# Interface mutations in a minibinder against a cyanobacterial response regulator

The target was a response regulator from Cyanobacteriota, possibly a single domain of it.

Target sequence: MVQKILFIEDDDFNREVITEYLQLQGYDVCALPHGLTIKRDLADFQPDLILLDLKLPEVDGFTLIEKLKKSQWATIPIVILSAYSFPADKKRALRLGASRYLVKPALLREIEQAIEEEITN

Starting minibinder sequence: QSREAVFRLMEELWKEAGYSDAEVERRMNKLYRLFEKLVEEVGAELRAQGITLPPEELAEAAVYAAAYGR

Backbone model:
Amino acid sequence: MVQKILFIEDDDFNREVITEYLQLQGYDVCALPHGLTIKRDLADFQPDLILLDLKLPEVDGFTLIEKLKKSQWATIPIVILSAYSFPADKKRALRLGASRYLVKPALLREIEQAIEEEITN
Amino acid sequence: QSREAVFRLMEELWKEAGYSDAEVERRMNKLYRLFEKLVEEVGAELRAQGITLPPEELAEAAVYAAAYGR
Repeated sequence: MVQKILFIEDDDFNREVITEYLQLQGYDVCALPHGLTIKRDLADFQPDLILLDLKLPEVDGFTLIEKLKKSQWATIPIVILSAYSFPADKKRALRLGASRYLVKPALLREIEQAIEEEITN
Repeated sequence: QSREAVFRLMEELWKEAGYSDAEVERRMNKLYRLFEKLVEEVGAELRAQGITLPPEELAEAAVYAAAYGR
């Protein structure tokens, strides 16, 4: 069974590198530059995990976590990958229901390992 | 993490996965183009702040932007 990752990342280079890496590790990845259509994307793709960058151009990433955790998709683990390094940002994301918080820079292997652990948790 | 380390890793992984030389080259070229776009964006942002860097220093700044976020 192929595990499915919905990946939201604004930067084209990071999005491509991480997507290609995860695909090589055997994941099916849907990668988007924004979270504007996330409910439609969830319904269409039905991911096993969401990899989410909090720094997005049009959407407050914290509000997005809260919205998803109050929705029919609340059971899908959310792994945060973000440049926001203050402890308060991590605490807030976890309180809102994120399963894991990774601060950039993160090694590609560390990202994949966090995904594997949260999907099998 | 240096740009060269990421590019080498991806090249190595694609070859190990059995992609042809041509397919690896095409994928590497896409990564180079996306990185060049990032360099241009970082350069434009710095110029808006009155900072102009030589090409080599600008590429290093783009590596930092990719690794740590802008």

All structures and binding outcomes described here were computed, and none was measured.

## 1. L31H, L34F and F35H

Mutating the binder's second helix with L31H, L34F and F35H gave a large predicted loss against the starting design. The original side chains had together covered target D12, F13, E16 and V17, whereas the mutant could not be placed reliably. Two polar histidines probably suited the nonpolar F13 and V17 poorly.

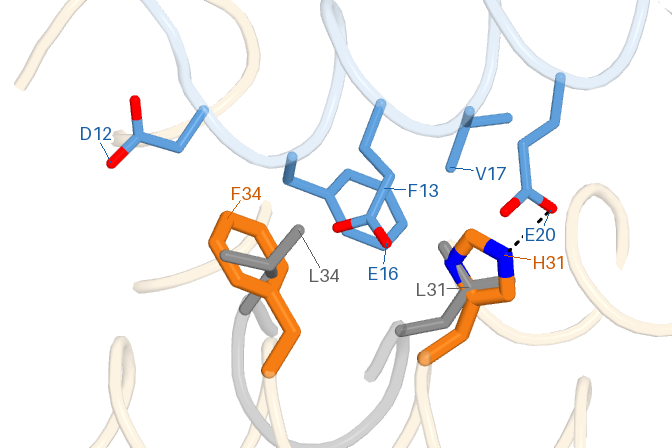
Binder L31H and L34F, with old side chains gray, new ones orange, and target D12, F13, E16, V17 and E20 blue. Throughout, dashed lines are the polar contacts of just the one model drawn; the text counts only contacts that most of the models share.

## 2. L9V, L31F and K37F

The mutant carrying L9V, L31F and K37F underperformed the starting design badly in silico. No dependable complex emerged. Binder L9 had only grazed target L108, but K37 had formed a salt bridge with target D12, which phenylalanine cannot make. The ring at binder position 31 may also have crowded target E16 and V17.

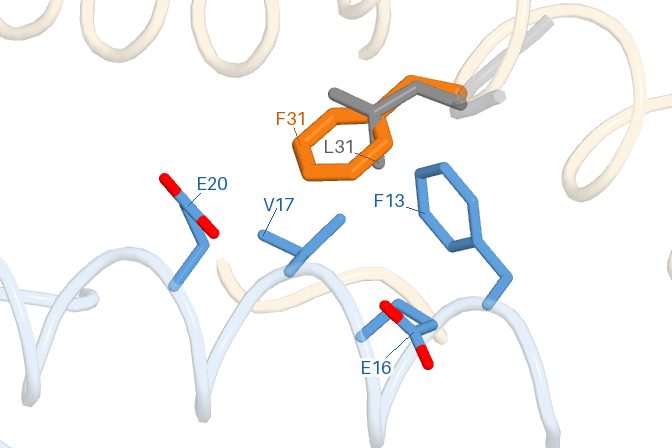
Binder L31F beside target F13, E16, V17 and E20.

## 3. L9D, M10I and L31K

L9D, M10I and L31K together produced a large predicted loss, with the binding mode unresolved. Binder M10, in the first helix, had rested against target E20 and Y21, and L31 against E16 and V17. Although lysine might complement the nearby glutamates, replacing two leucines with charged residues plausibly disrupted hydrophobic packing.

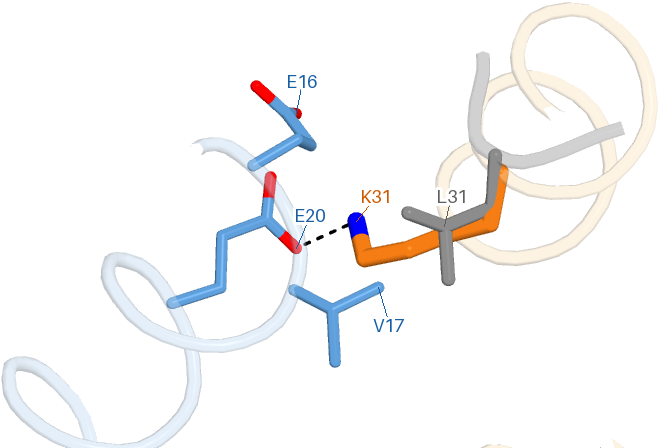
Binder L31K near target E16, V17 and E20.

## 4. K30H, L31W and F35I

With K30H, L31W and F35I, the binder fell far below the starting design in silico. Its position on the target was uncertain. Histidine, being mostly neutral, would poorly replace the salt bridge from binder K30 to target E16, and tryptophan may have been too bulky where leucine had met target V17.

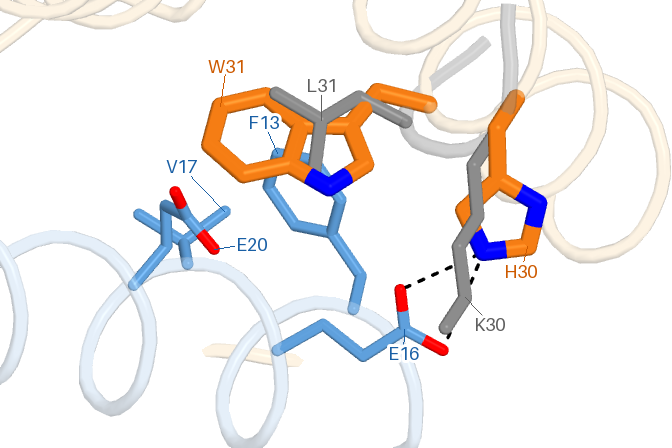
Binder L31W and K30H with target F13, E16, V17 and E20.

## 5. W14Y, A66T and A67L

W14Y, A66T and A67L left predicted binding essentially unchanged, so the starting design remained the current lead. Binder Y14 kept tryptophan's contact with target L24 and hydrogen-bonded to E20. In the binder's terminal loop, T66 lay against target N14, replacing alanine's F13 contact and backbone hydrogen bond, while L67 stayed peripheral. Binder L38 gained contact with target F13, and V6 lost contact with target V17.

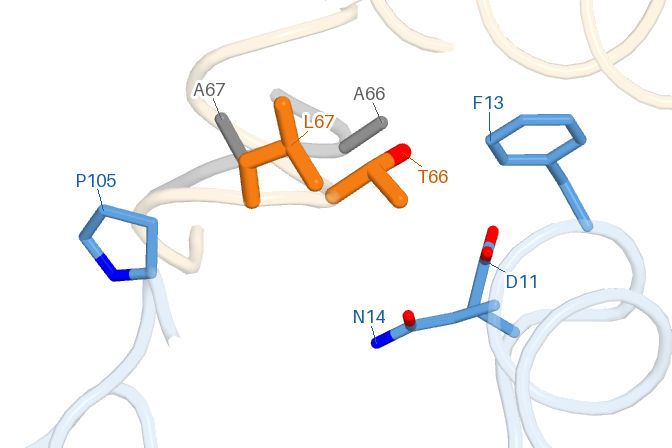
Binder A66T and A67L alongside target D11, F13, N14 and P105.

## 6. M10S, L13M and A67L

Combining M10S, L13M and A67L caused a large predicted loss and left no credible binding mode. Binder M10 and L13 had covered target E20, Y21 and L24. Since A67L had been tolerated in the previous mutant, the first-helix changes were the likelier cause, perhaps because serine was too small and polar to replace methionine.

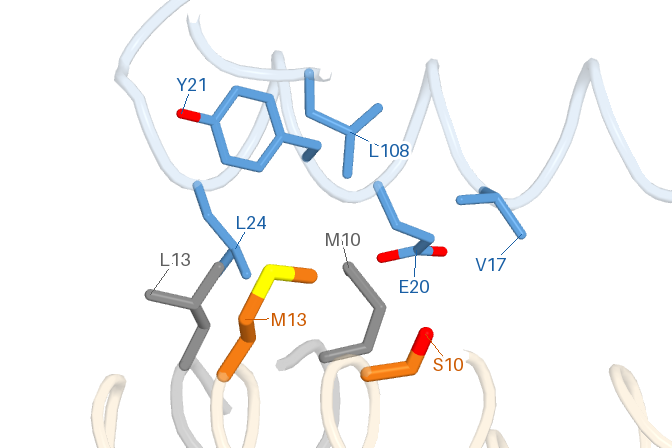
Binder L13M and M10S near target V17, E20, Y21 and L24.

## 7. L13Y, K37R and A66T

The L13Y, K37R and A66T mutant underperformed by a wide margin in silico. Binder R37 preserved the salt bridge to target D12, but Y13 touched only target Y21, where leucine had also reached L24. Binder T66 kept contact with target F13 without the backbone hydrogen bond to N14. These modest differences did not fully explain so large a loss.

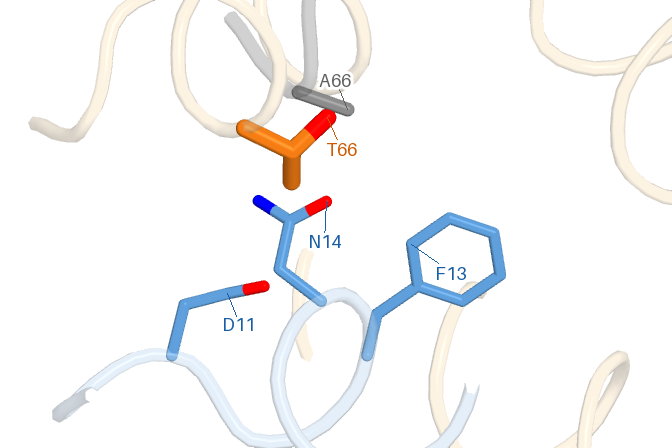
Binder A66T beside target D11, F13 and N14.

## 8. A66R, Y68F and R70A

A66R, Y68F and R70A yielded a predicted gain, and all three were carried into the current lead. Binder Y68 had leaned on target P105, whereas F68 settled among target F13, N14, V17, I18 and L108. Removing the hydroxyl plausibly let the ring enter this largely nonpolar pocket, although that mutation was not tested alone.

In this arrangement, the backbone of binder A67 hydrogen-bonded to target N14 and A106. The gain came despite three lost interactions: binder position 66 no longer bonded to target N14, A70 could not form arginine's salt bridge with target D11, and binder V6 drew away from target V17.

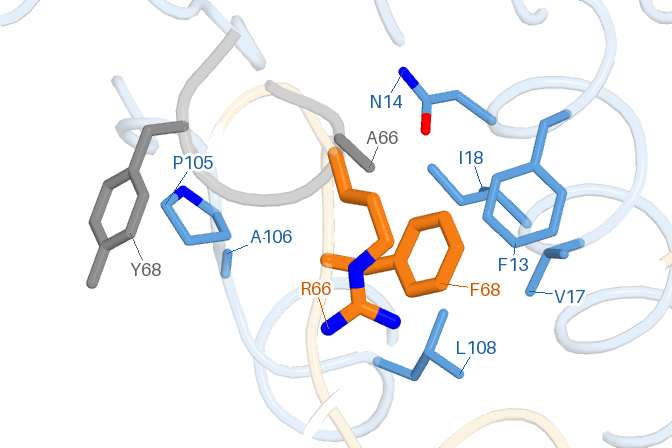
Binder Y68F and A66R, with the old binder laid onto the new pose, among target F13, N14, V17, I18, P105 and L108.

## 9. F35P, R66I and F68L

Introducing F35P, R66I and F68L brought a large predicted loss relative to the current lead. All three replaced residues had touched target F13, and no reliable complex remained. Proline probably disturbed the binder's second helix, while leucine would fill less of the pocket that binder F68 had occupied.

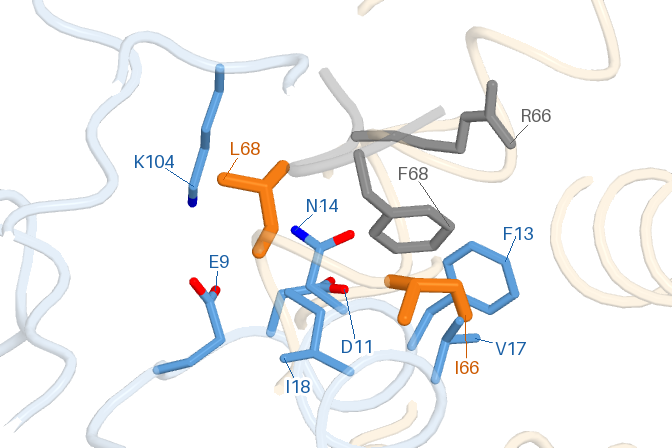
Binder F68L and R66I, with the mutant laid onto the earlier pose, near target F13, N14, V17 and I18.

## 10. L34W, A67I and G69Y

L34W, A67I and G69Y made the binder underperform severely in silico. Binder W34 retained leucine's partners, target D12, F13 and E16, but the terminal loop changed. Binder I67 lost its hydrogen bonds to target N14 and A106, and Y69 lost glycine's backbone bonds to target A106 and L108. Larger side chains may have kept the two backbones apart.

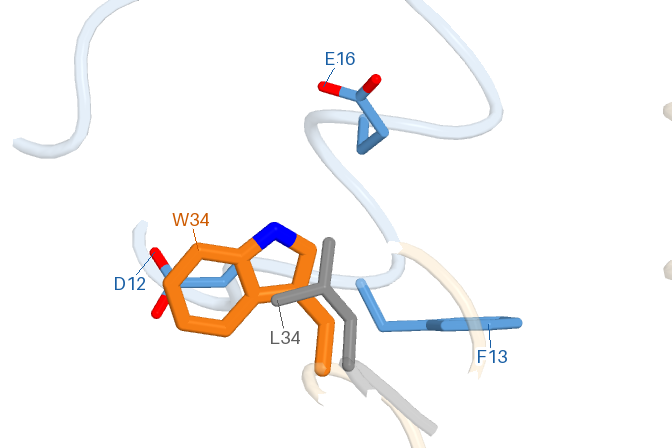
Binder L34W with target D12, F13 and E16.

## 11. M10W, A17V and A67M

For M10W, A17V and A67M, the predicted loss was large, and the binder's placement was unclear. Binder A17 had only brushed target L24, but M10 had fitted against target V17, E20 and Y21, and A67 against N14 and K104. Enlarging both closely packed residues may have overfilled the interface.

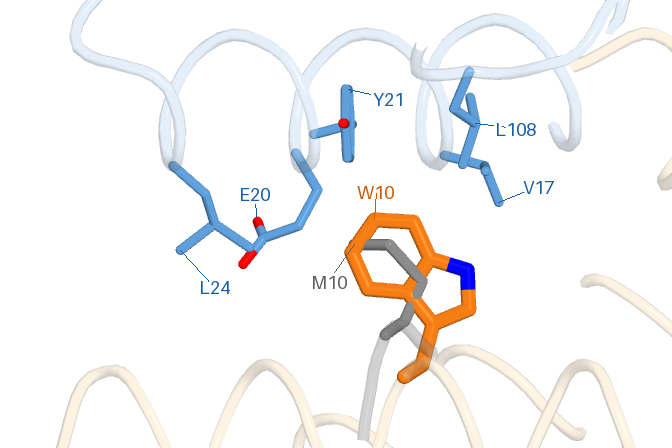
Binder M10W amid target V17, E20, Y21, L24 and L108.

## 12. V6L, L34H and F35V

The combination of V6L, L34H and F35V greatly underperformed the current lead in silico. It gave no trustworthy complex to inspect. Binder V6 had been marginal, whereas L34 and F35 had both pressed on target F13. A polar histidine and a shorter valine probably covered that ring less well.

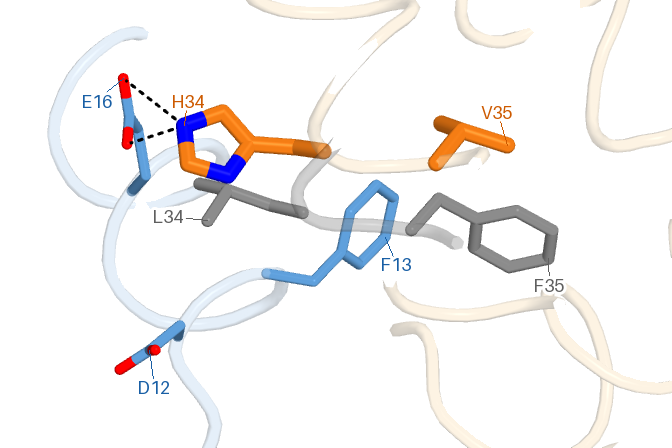
Binder L34H and F35V beside target D12, F13 and E16.

## 13. L38K, V63W and R66T

The mutant bearing L38K, V63W and R66T outperformed the current lead in silico and replaced it. Binder L38 had scarcely reached target D11, while K38 lay against it and formed a salt bridge. In the third helix, W63 met target F13 where valine had made no lasting contact, and T66 kept arginine's contact with that ring.

Elsewhere, binder Q1 hydrogen-bonded to the backbone of target A106, binder A70 reached target P105, and binder E41 no longer sat close to the like-charged target D11. Better charge pairing and fuller burial of F13 were both plausible contributors, but their effects could not be separated.

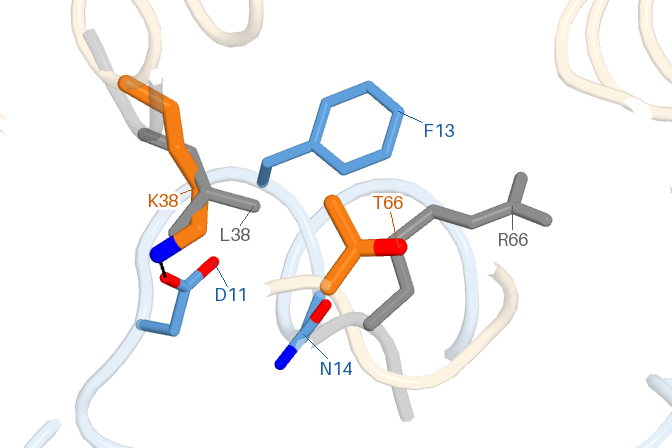
Binder R66T and L38K near target D11, F13 and N14.

## 14. Y19F, A65K and A67L

Y19F, A65K and A67L resulted in a predicted loss. Binder positions 19 and 65 had little or no target contact before or after. L67, however, traded alanine's interactions with target N14, K104 and A106 for contact with P105, and binder F68 lost target F13 and N14. Leucine, tolerated in the starting loop, apparently did not fit the rearranged one.

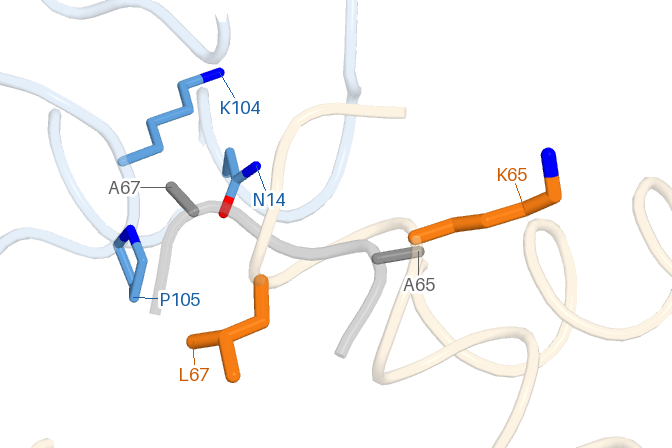
Binder A67L and A65K with target N14, K104 and P105.

## 15. L9H, L34I and F68M

After L9H, L34I and F68M, the binder showed a large predicted loss. H9 and I34 kept their predecessors' contacts, but M68 no longer reached target I18 or L108. The salt bridge from binder K37 to target D12 and the hydrogen bond from binder A67 to target N14 also disappeared. Flexible methionine seemed a poor substitute for a rigid ring.

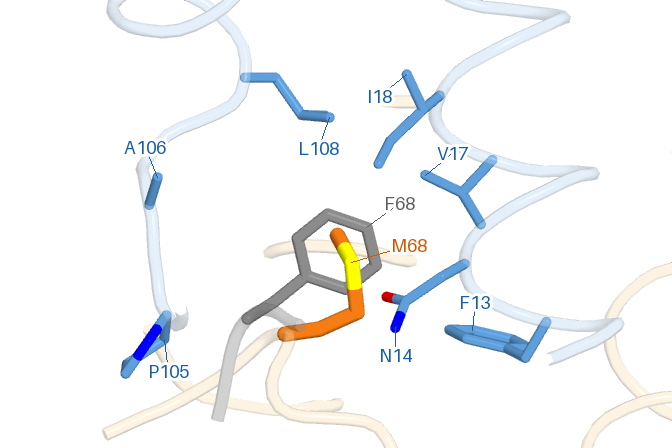
Binder F68M among target F13, N14, V17, I18 and L108.

## 16. L34M, F35L and F68S

The L34M, F35L and F68S mutant underperformed heavily in silico. Both second-helix replacements kept their target partners, whereas binder S68 left the pocket and only skimmed target A83 and K104. Neighbouring binder A67 also lost its hold on target N14, suggesting that the phenylalanine had helped anchor the loop.

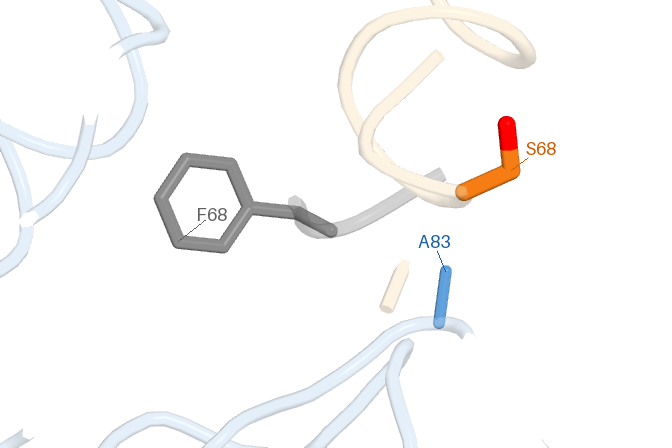
Binder F68S, with the old binder laid onto the new pose, near target A83.

## 17. K30R, L34V and T66N

K30R, L34V and T66N led to a large predicted loss. Binder R30 maintained the salt bridge with target E16, and N66 still touched target F13. The shorter V34 lost target E16, while binder L31 and A70 lost target V17 and P105, respectively. Looser packing may have contributed, though the contacts only partly explained the size of the effect.

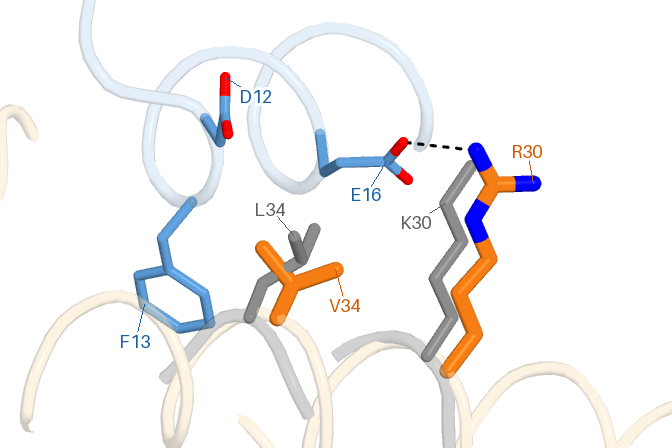
Binder L34V and K30R alongside target D12, F13 and E16.

## 18. Q1I, L34S and A67L

With Q1I, L34S and A67L, the binder underperformed the current lead by far in silico. Binder I1 lost glutamine's contacts with target A106 and L107. S34 hydrogen-bonded to target E16 but packed against F13 alone, and binder K30 lost its salt bridge. As in mutant 14, binder L67 shifted to target P105 and F68 lost target F13 and N14, again suggesting a crowded loop.

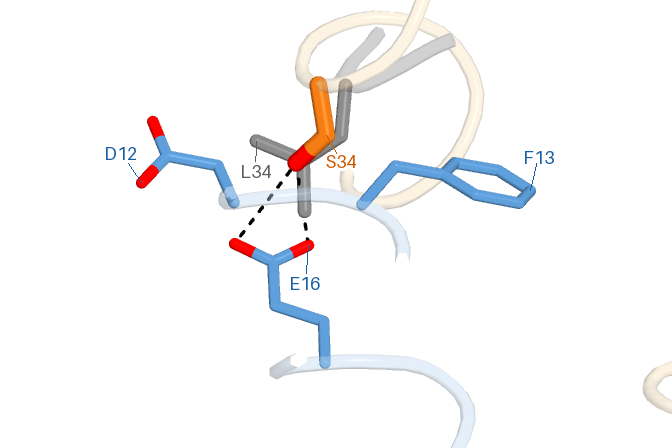
Binder L34S beside target D12, F13 and E16.

## 19. K38S, T66Y and A67G

Mutations K38S, T66Y and A67G gave a predicted loss. Binder S38 offered target D11 a hydrogen bond in place of a salt bridge, and G67 kept only faint contact with target N14, K104 and A106. New backbone bonds, from binder Y66 to target N14 and from G69 to target A106 and L108, apparently did not compensate.

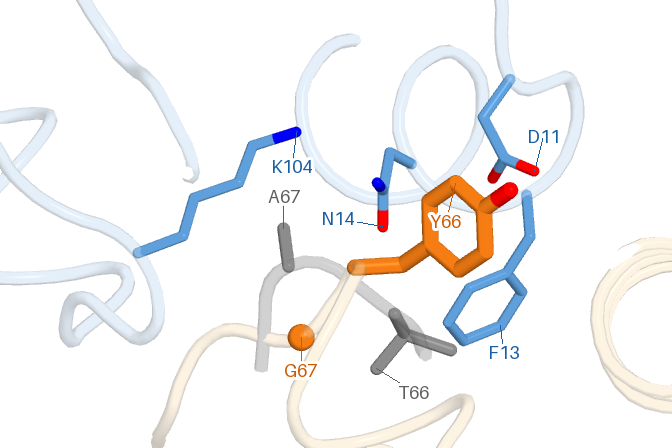
Binder A67G and T66Y with target D11, F13, N14 and K104.

## The final design and what the predictions favored

Mutant 13 was the best design overall and far outperformed the starting design in silico. It differed from the start by L38K, V63W, A66T, Y68F and R70A.

Final sequence: QSREAVFRLMEELWKEAGYSDAEVERRMNKLYRLFEKKVEEVGAELRAQGITLPPEELAEAAWYATAFGA

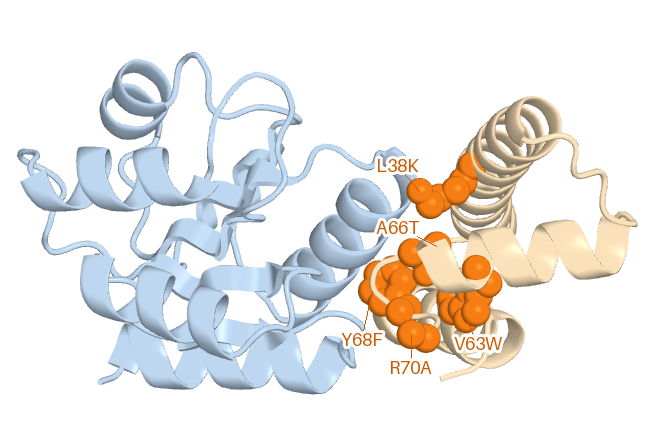
The whole final complex, with the target pale blue, the binder pale orange and side chains that differ from the start as orange spheres.

Because mutations always came in threes, preferences at single positions remained inferences. The predictions favored a hydrophobic surround for target F13, supplied by binder F7, L34, F35, W63 and F68, with T66 alongside. Phenylalanine at binder position 68 also reached target V17, I18 and L108, while a small alanine at 67 appeared to let the backbone bond to target N14 and A106. Binder M10, L13, W14 and L31 extended the nonpolar packing along the target helix from E16 to L24. At the acidic edge, the predictions favored positive side chains, with binder K30, K37 and K38 paired to target E16, D12 and D11, respectively.

The predictions disfavored mutants that replaced binder L31, L34 or F35, even conservatively, as well as those that changed M10 or L13 or removed the ring of F68. Once F68 occupied its pocket, every mutant with a larger residue or glycine at binder position 67 also underperformed in silico.